# Substitutions in a nanobody against a ParB/Sulfiredoxin domain-containing protein

The target, a ParB/Sulfiredoxin domain-containing protein from Rhodospirillales (possibly one domain of it): MGIRLEERDLLDVAVEHGLKDYPFWAGAERRITDADIDRALAEERLIAPDDNRDPNTPMSAEEHAARVAWLVRHGDFRRMNLVFRNGRLCDGNHRFAACLYAGIERIRCVFMETDTVQAAAAA

The starting nanobody: QVQLVESGGGLVQAGGSLRLSCAASGSTISNGLVGWYRQAPGKQRELVATIRSVGVTNYADSVKGRFTISRDNAKNTVYLQMNSLKPEDTAVYYCRHYPKGGVLGPSYWGQGTQVTVSS

The target site includes helical residues L100, Y101 and A102 and the following loop, G103 to E105. It also offers nonpolar side chains such as L11, A14, L41, V72 and F77, and charged ones such as K20, D34, R73 and R78. Numbering runs sequentially along each chain and follows no antibody scheme. Every structure, gain, loss and tie described here is computed rather than measured.

Trial 1. G102F adds an aromatic ring to the binder's CDR3. The starting design has no reliable placement on the target, so its contacts are unknown. The substitution is predicted to make the binder less sticky and is dropped. The placement stays uncertain, leaving the loss unexplained.

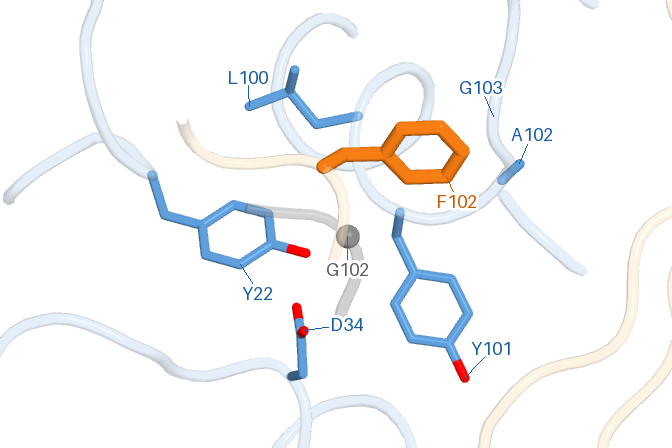
G102F, with the old residue in gray, the new in orange and target residues, including Y22, D34 and L100, in blue. The close-ups each come from a single predicted structure, whose polar contacts are dashed; the text follows the consensus of the predictions, so the two can differ.

Trial 2. V103H replaces a CDR3 valine, also without known partners, with a polar ring. Predicted engagement is comparable to that of the working design, so valine stays. No clear binding mode emerges.

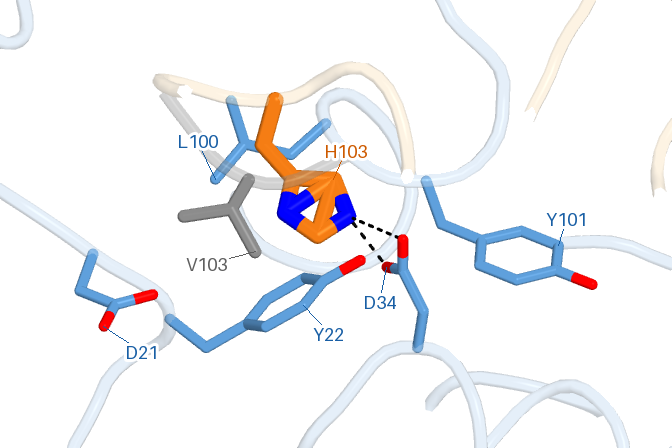
V103H with target D21, Y22, D34, L100 and Y101.

Trial 3. G101Y puts tyrosine in place of another CDR3 glycine with undefined contacts. In the model, this looks like a step backward and is discarded. Lost loop flexibility could matter, but no dependable structure supports that guess.

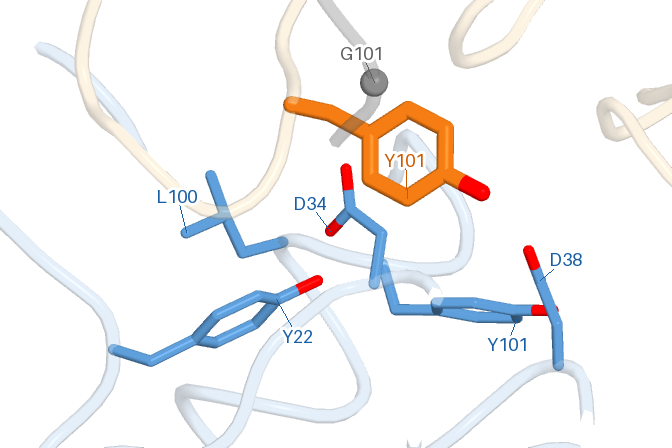
G101Y with target Y22, D34, D38, L100 and Y101.

Trial 4. T50Y enlarges a CDR2 threonine whose partners are still unknown. After T50Y, the binder is expected to bind more loosely, so threonine remains. The complex is too uncertain to say why.

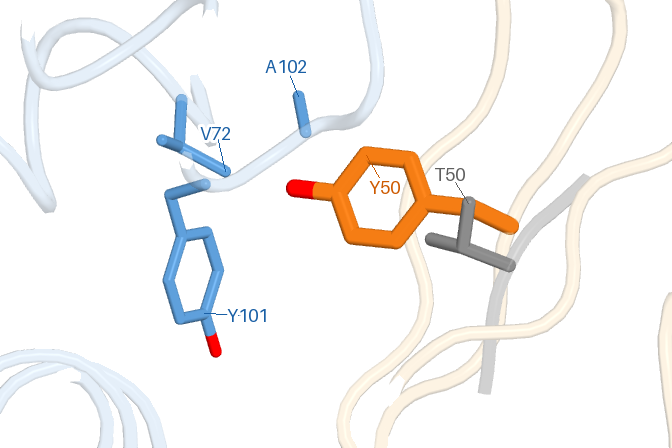
T50Y with target V72, Y101 and A102.

Trial 5. R52L removes a positive charge from CDR2, again with no contacts to go on. Think of it as a predicted downgrade, which is not kept. The leucine cannot be placed reliably either.

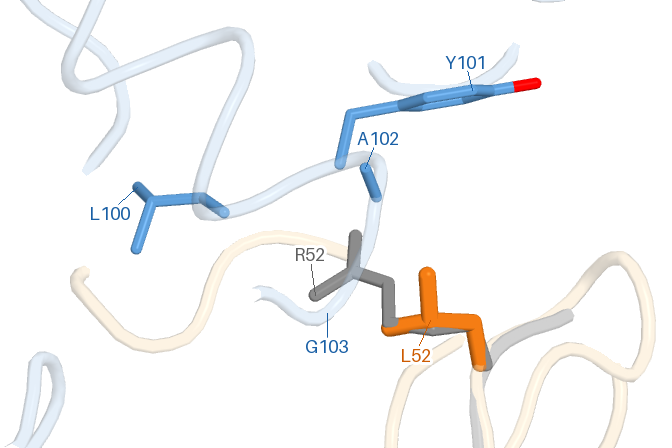
R52L with target L100 to G103, the old binder overlaid on the new pose.

Trial 6. G102I returns to the glycine of the first trial with a branched side chain. Against the working design, predicted binding is weaker, and the placement remains unresolved. Glycine stays; the two losses here suggest that bulk is unwelcome.

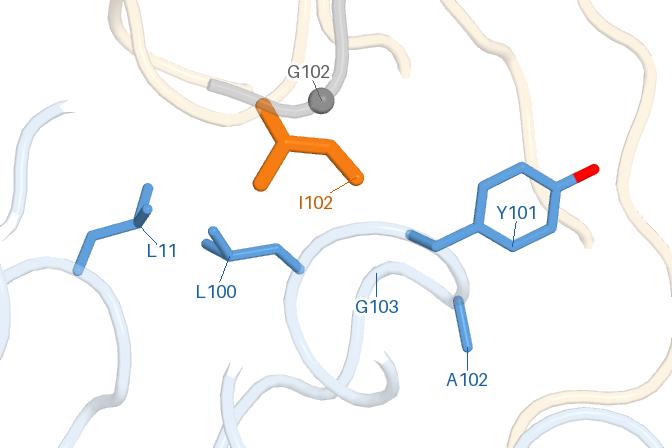
G102I with target L11 and L100 to G103, the old binder overlaid on the new pose.

Trial 7. N58I swaps a polar CDR2 asparagine, with no established contacts, for a hydrophobic residue. The modelled binder becomes far stickier, and this is the new working design. It now takes a defined position, with binder I58 resting against target V72, Y101 and A102. Isoleucine probably anchors CDR2 by covering this nonpolar patch, where an amide would be costly to bury.

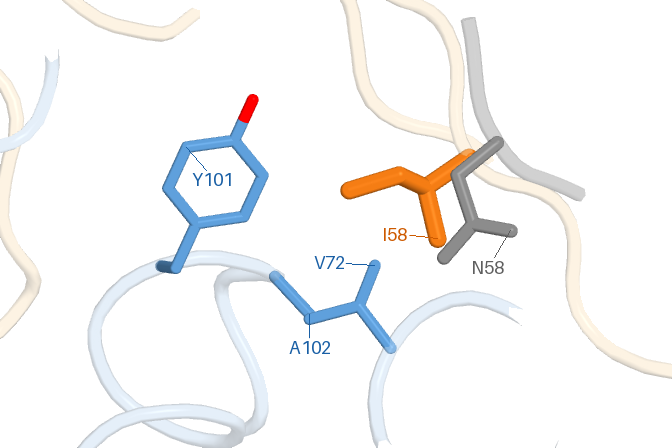
N58I with target V72, Y101 and A102.

Trial 8. L33W+V56T alters a CDR1 leucine that grazes target L100, Y101 and G103, and a CDR2 valine lying against target Y101. Computed engagement is about unchanged, and neither is adopted. Binder W33 meets target G103 as binder V103 leaves it, while binder T56 shifts to target L41. The pair seems to trade contacts evenly.

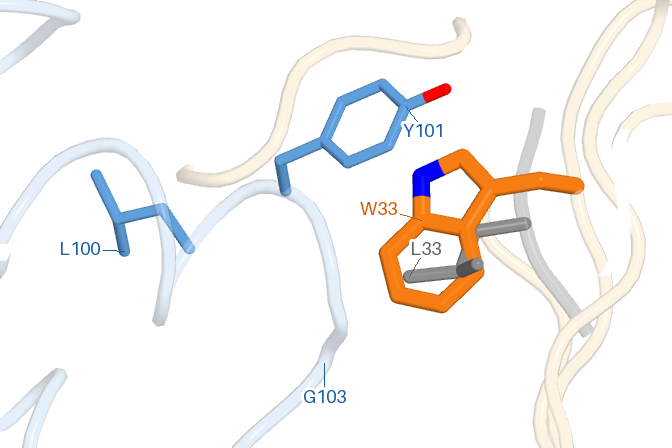
L33W with target L100, Y101 and G103.

Trial 9. K100R+L104D changes two CDR3 residues: the lysine brushes target D34, and the leucine sits against target L11, K20 and L100. The prediction looks like a wash, so the working design stands. Neither new residue holds a steady contact, and the salt bridge from binder R96 to target E105 disappears. Rearrangement may compensate, as binder V103 moves from target G103 to A14 and L19, and binder L47 picks up target G103.

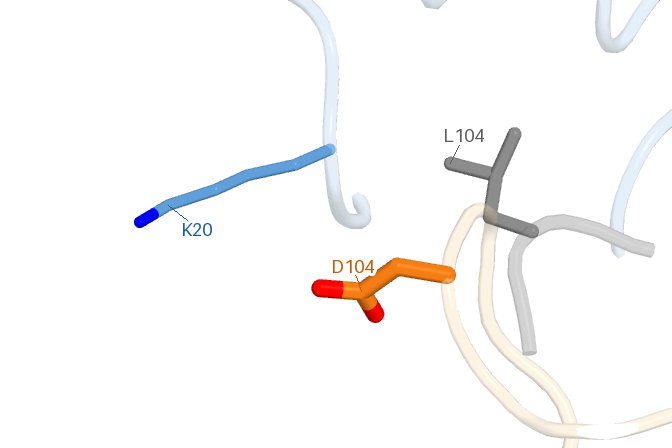
L104D with target K20, the old binder overlaid on the new pose.

Trial 10. L33E+R96Q puts an acid where leucine skims target L100, Y101 and G103, and neutralizes the CDR3 arginine paired with target E105. Afterward, the binder is expected to bind far more loosely, and the pair is rejected. Its defined placement is gone. A more negative surface may suit the neighborhood of target E105 poorly, though neither substitution is tested alone.

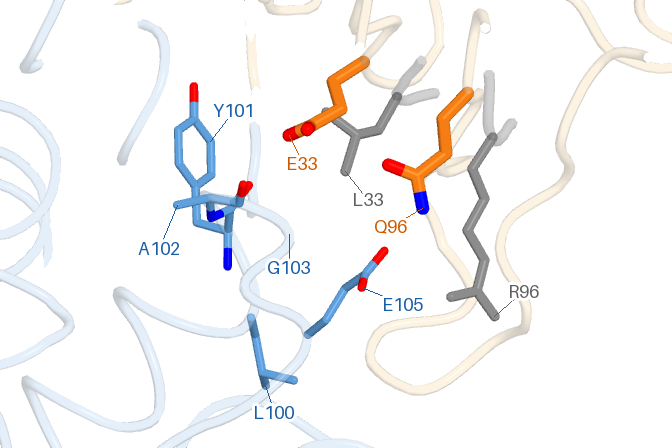
L33E+R96Q with target L100 to G103 and E105.

Trial 11. L33F+L104I makes the same lightly touching CDR1 leucine aromatic and reshapes the CDR3 leucine on target L11, K20 and L100. Think of the pair as a predicted upgrade; both carry forward. Binder F33 lies against target G103, while binder I104 touches target K20 and L100 and forms a backbone-to-backbone hydrogen bond with that lysine. Binder Q44 gains a hydrogen bond to target E7, although binder Y37 and R96 lose their hold on target E105, and binder V103 leaves target G103. Better shape matching may explain the gain, but the credit cannot be divided.

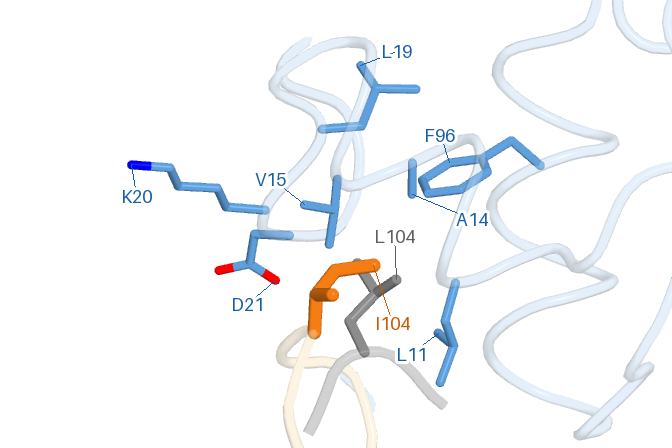
L104I with target residues including L11, A14, L19 and K20.

Trial 12. I58E introduces a charge where isoleucine covers target V72, Y101 and A102. Compared with the working design, modelled binding is weaker, so isoleucine stays. The glutamate touches target L41, V72 and R73, forming a salt bridge with the last, but binder T50 loses its hydrogen bond to the backbone of target A102. The ion pair apparently cannot repay leaving target Y101 and A102.

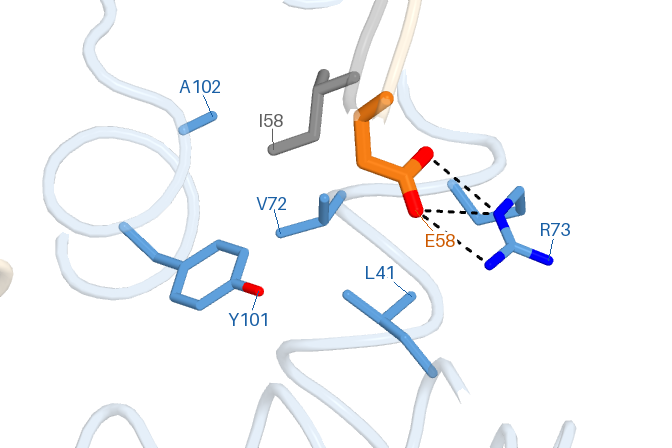
I58E with target L41, V72, R73, Y101 and A102.

Trial 13. G102Y+I104T replaces a glycine whose backbone hydrogen-bonds to target D34, and the isoleucine on target K20 and L100. The pair renders the modelled binder far less sticky and is dropped. The tyrosine finds no lasting partner, the threonine rests only on target L11, and both backbone hydrogen bonds vanish. Bulk at binder position 102 and less nonpolar surface at 104 may both contribute.

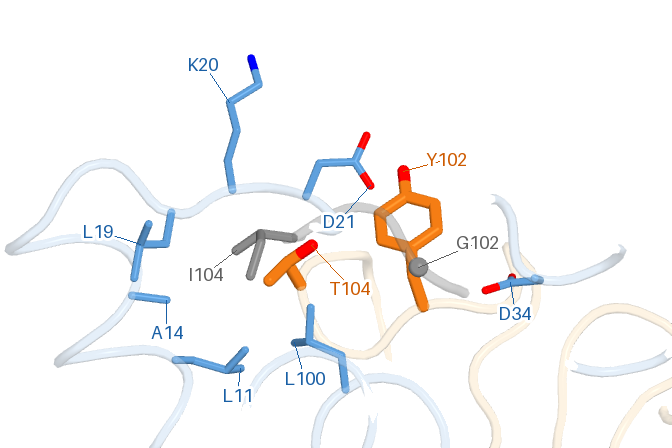
G102Y+I104T with target residues including L11, K20, D34 and L100.

Trial 14. T50V+R96Y replaces the threonine bonded to the backbone of target A102, and an arginine now only grazing target L11, G103 and E105. Predicted engagement is greatly reduced, and neither is kept. The binder no longer settles into a clear position. Losing the hydroxyl, losing the charge or accommodating the ring could each be responsible.

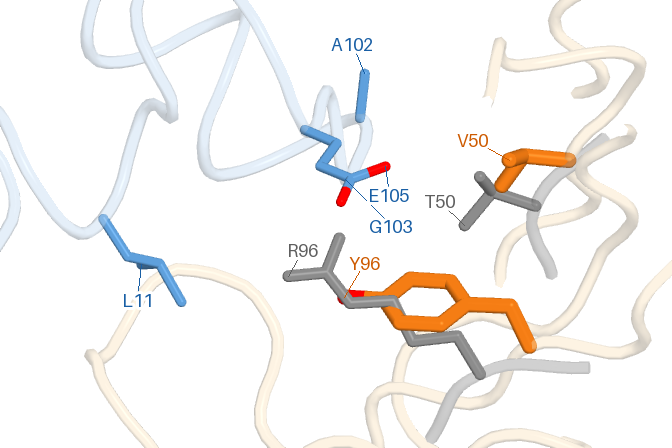
T50V+R96Y with target L11, A102, G103 and E105.

Trial 15. V103I+I104T enlarges a valine that brushes target K20 and D21, and again replaces the isoleucine on target K20 and L100. In the model, this looks like a setback and is set aside. Binder I103 reaches target L11 and L100, but T104 keeps only glancing contact, and binder D61 approaches the like-charged target D76. The added packing probably fails to offset those changes.

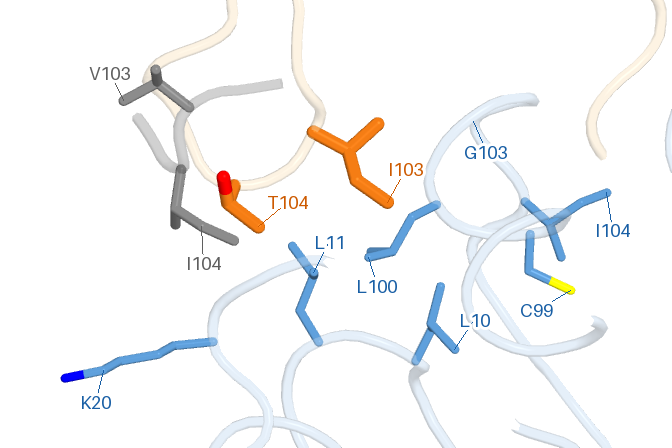
V103I+I104T with target residues including L11, K20 and L100, the old binder overlaid on the new pose.

Trial 16. I104F puts a ring in place of the isoleucine that touches target L100 and bonds to the backbone of target K20. After I104F, the binder is expected to bind more tightly and becomes the working design. The phenylalanine spans target L11, A14, K20 and L100 without that hydrogen bond. Binder Y37 and T50 gain packing against target E105 and A102 respectively, and binder Q44 moves from target E7 to R106. Broader nonpolar coverage is the likely benefit, although the ninth trial suggests the loop can partly compensate for its absence.

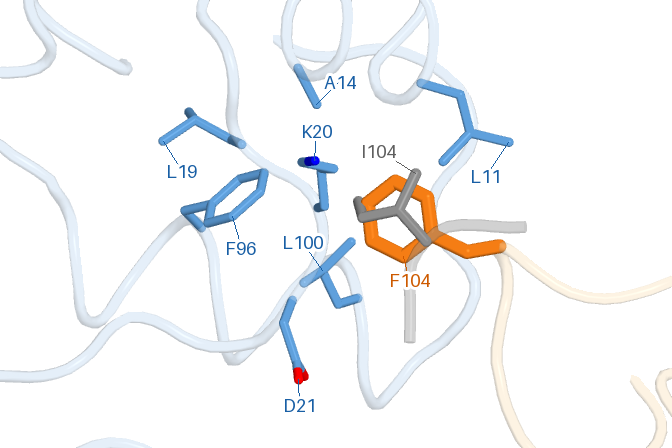
I104F with target residues including L11, A14, K20 and L100.

Trial 17. G101S+F104L changes a glycine just touching target D34 and shrinks the ring on target L11, A14, K20 and L100. Think of it as a large predicted downgrade, which is not adopted. The serine hydrogen-bonds to target D34, but the leucine retains only target K20. Binder L47, D61 and K64 also lose contacts, suggesting a wider shift that one new bond cannot offset.

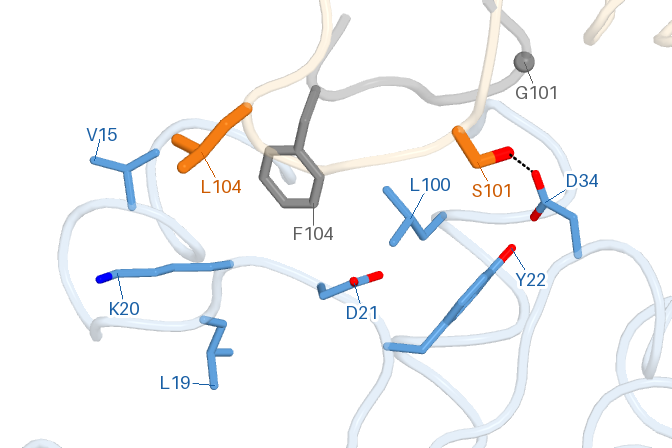
G101S+F104L with target residues including K20, D34 and L100.

Trial 18. R52L+R96Y removes two binder arginines. R52 forms a salt bridge with target D34, lies against target Y101 and bonds to its backbone, while R96 is again paired with target E105. Against the working design, predicted binding is far weaker, so both arginines stay. No reliable placement survives, plausibly because both acids lose these partners, though the separate costs are unknown.

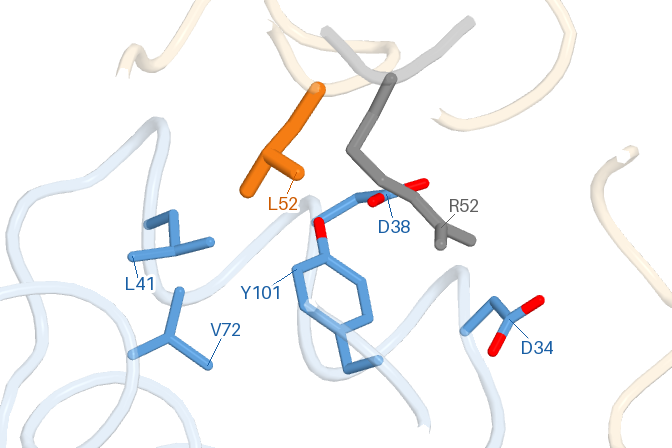
R52L with target D34, D38, L41, V72 and Y101.

The best design carries L33F+N58I+L104F relative to the start and is predicted to bind far better, with a confidently modelled interface: QVQLVESGGGLVQAGGSLRLSCAASGSTISNGFVGWYRQAPGKQRELVATIRSVGVTIYADSVKGRFTISRDNAKNTVYLQMNSLKPEDTAVYYCRHYPKGGVFGPSYWGQGTQVTVSS

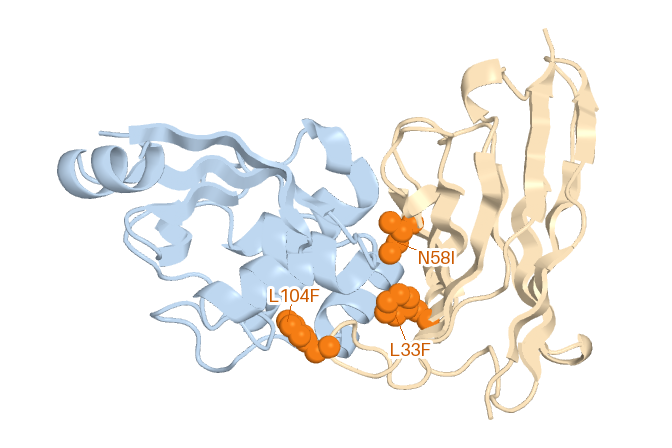
The final complex, with the target pale blue, the binder pale orange and the side chains of L33F+N58I+L104F as orange spheres.

The predictions favor a binder that covers two nonpolar patches on this target. Isoleucine at binder position 58 fits against target V72, F77, Y101 and A102, and phenylalanine at binder position 104 covers target L11, A14, K20 and L100. Each is supported by a single substitution. Binder F33 suits the surface at target G103, though its own contribution is not isolated.

Around these patches, the predictions favor keeping binder R52 and R96 opposite target D34 and E105, and the small, polar binder T50 beside target A102, on evidence partly from paired substitutions. The framework takes part too: binder R45 and E46 pair with target E105 and R78, and binder Y37 bonds to the backbone of target G103.

They disfavor bulky replacements for binder G101 and G102, an acid at binder position 58, and combinations that put threonine at binder position 104 or remove binder R96. Here, a new salt bridge or hydrogen bond does not rescue predicted binding when nonpolar packing is given up alongside it.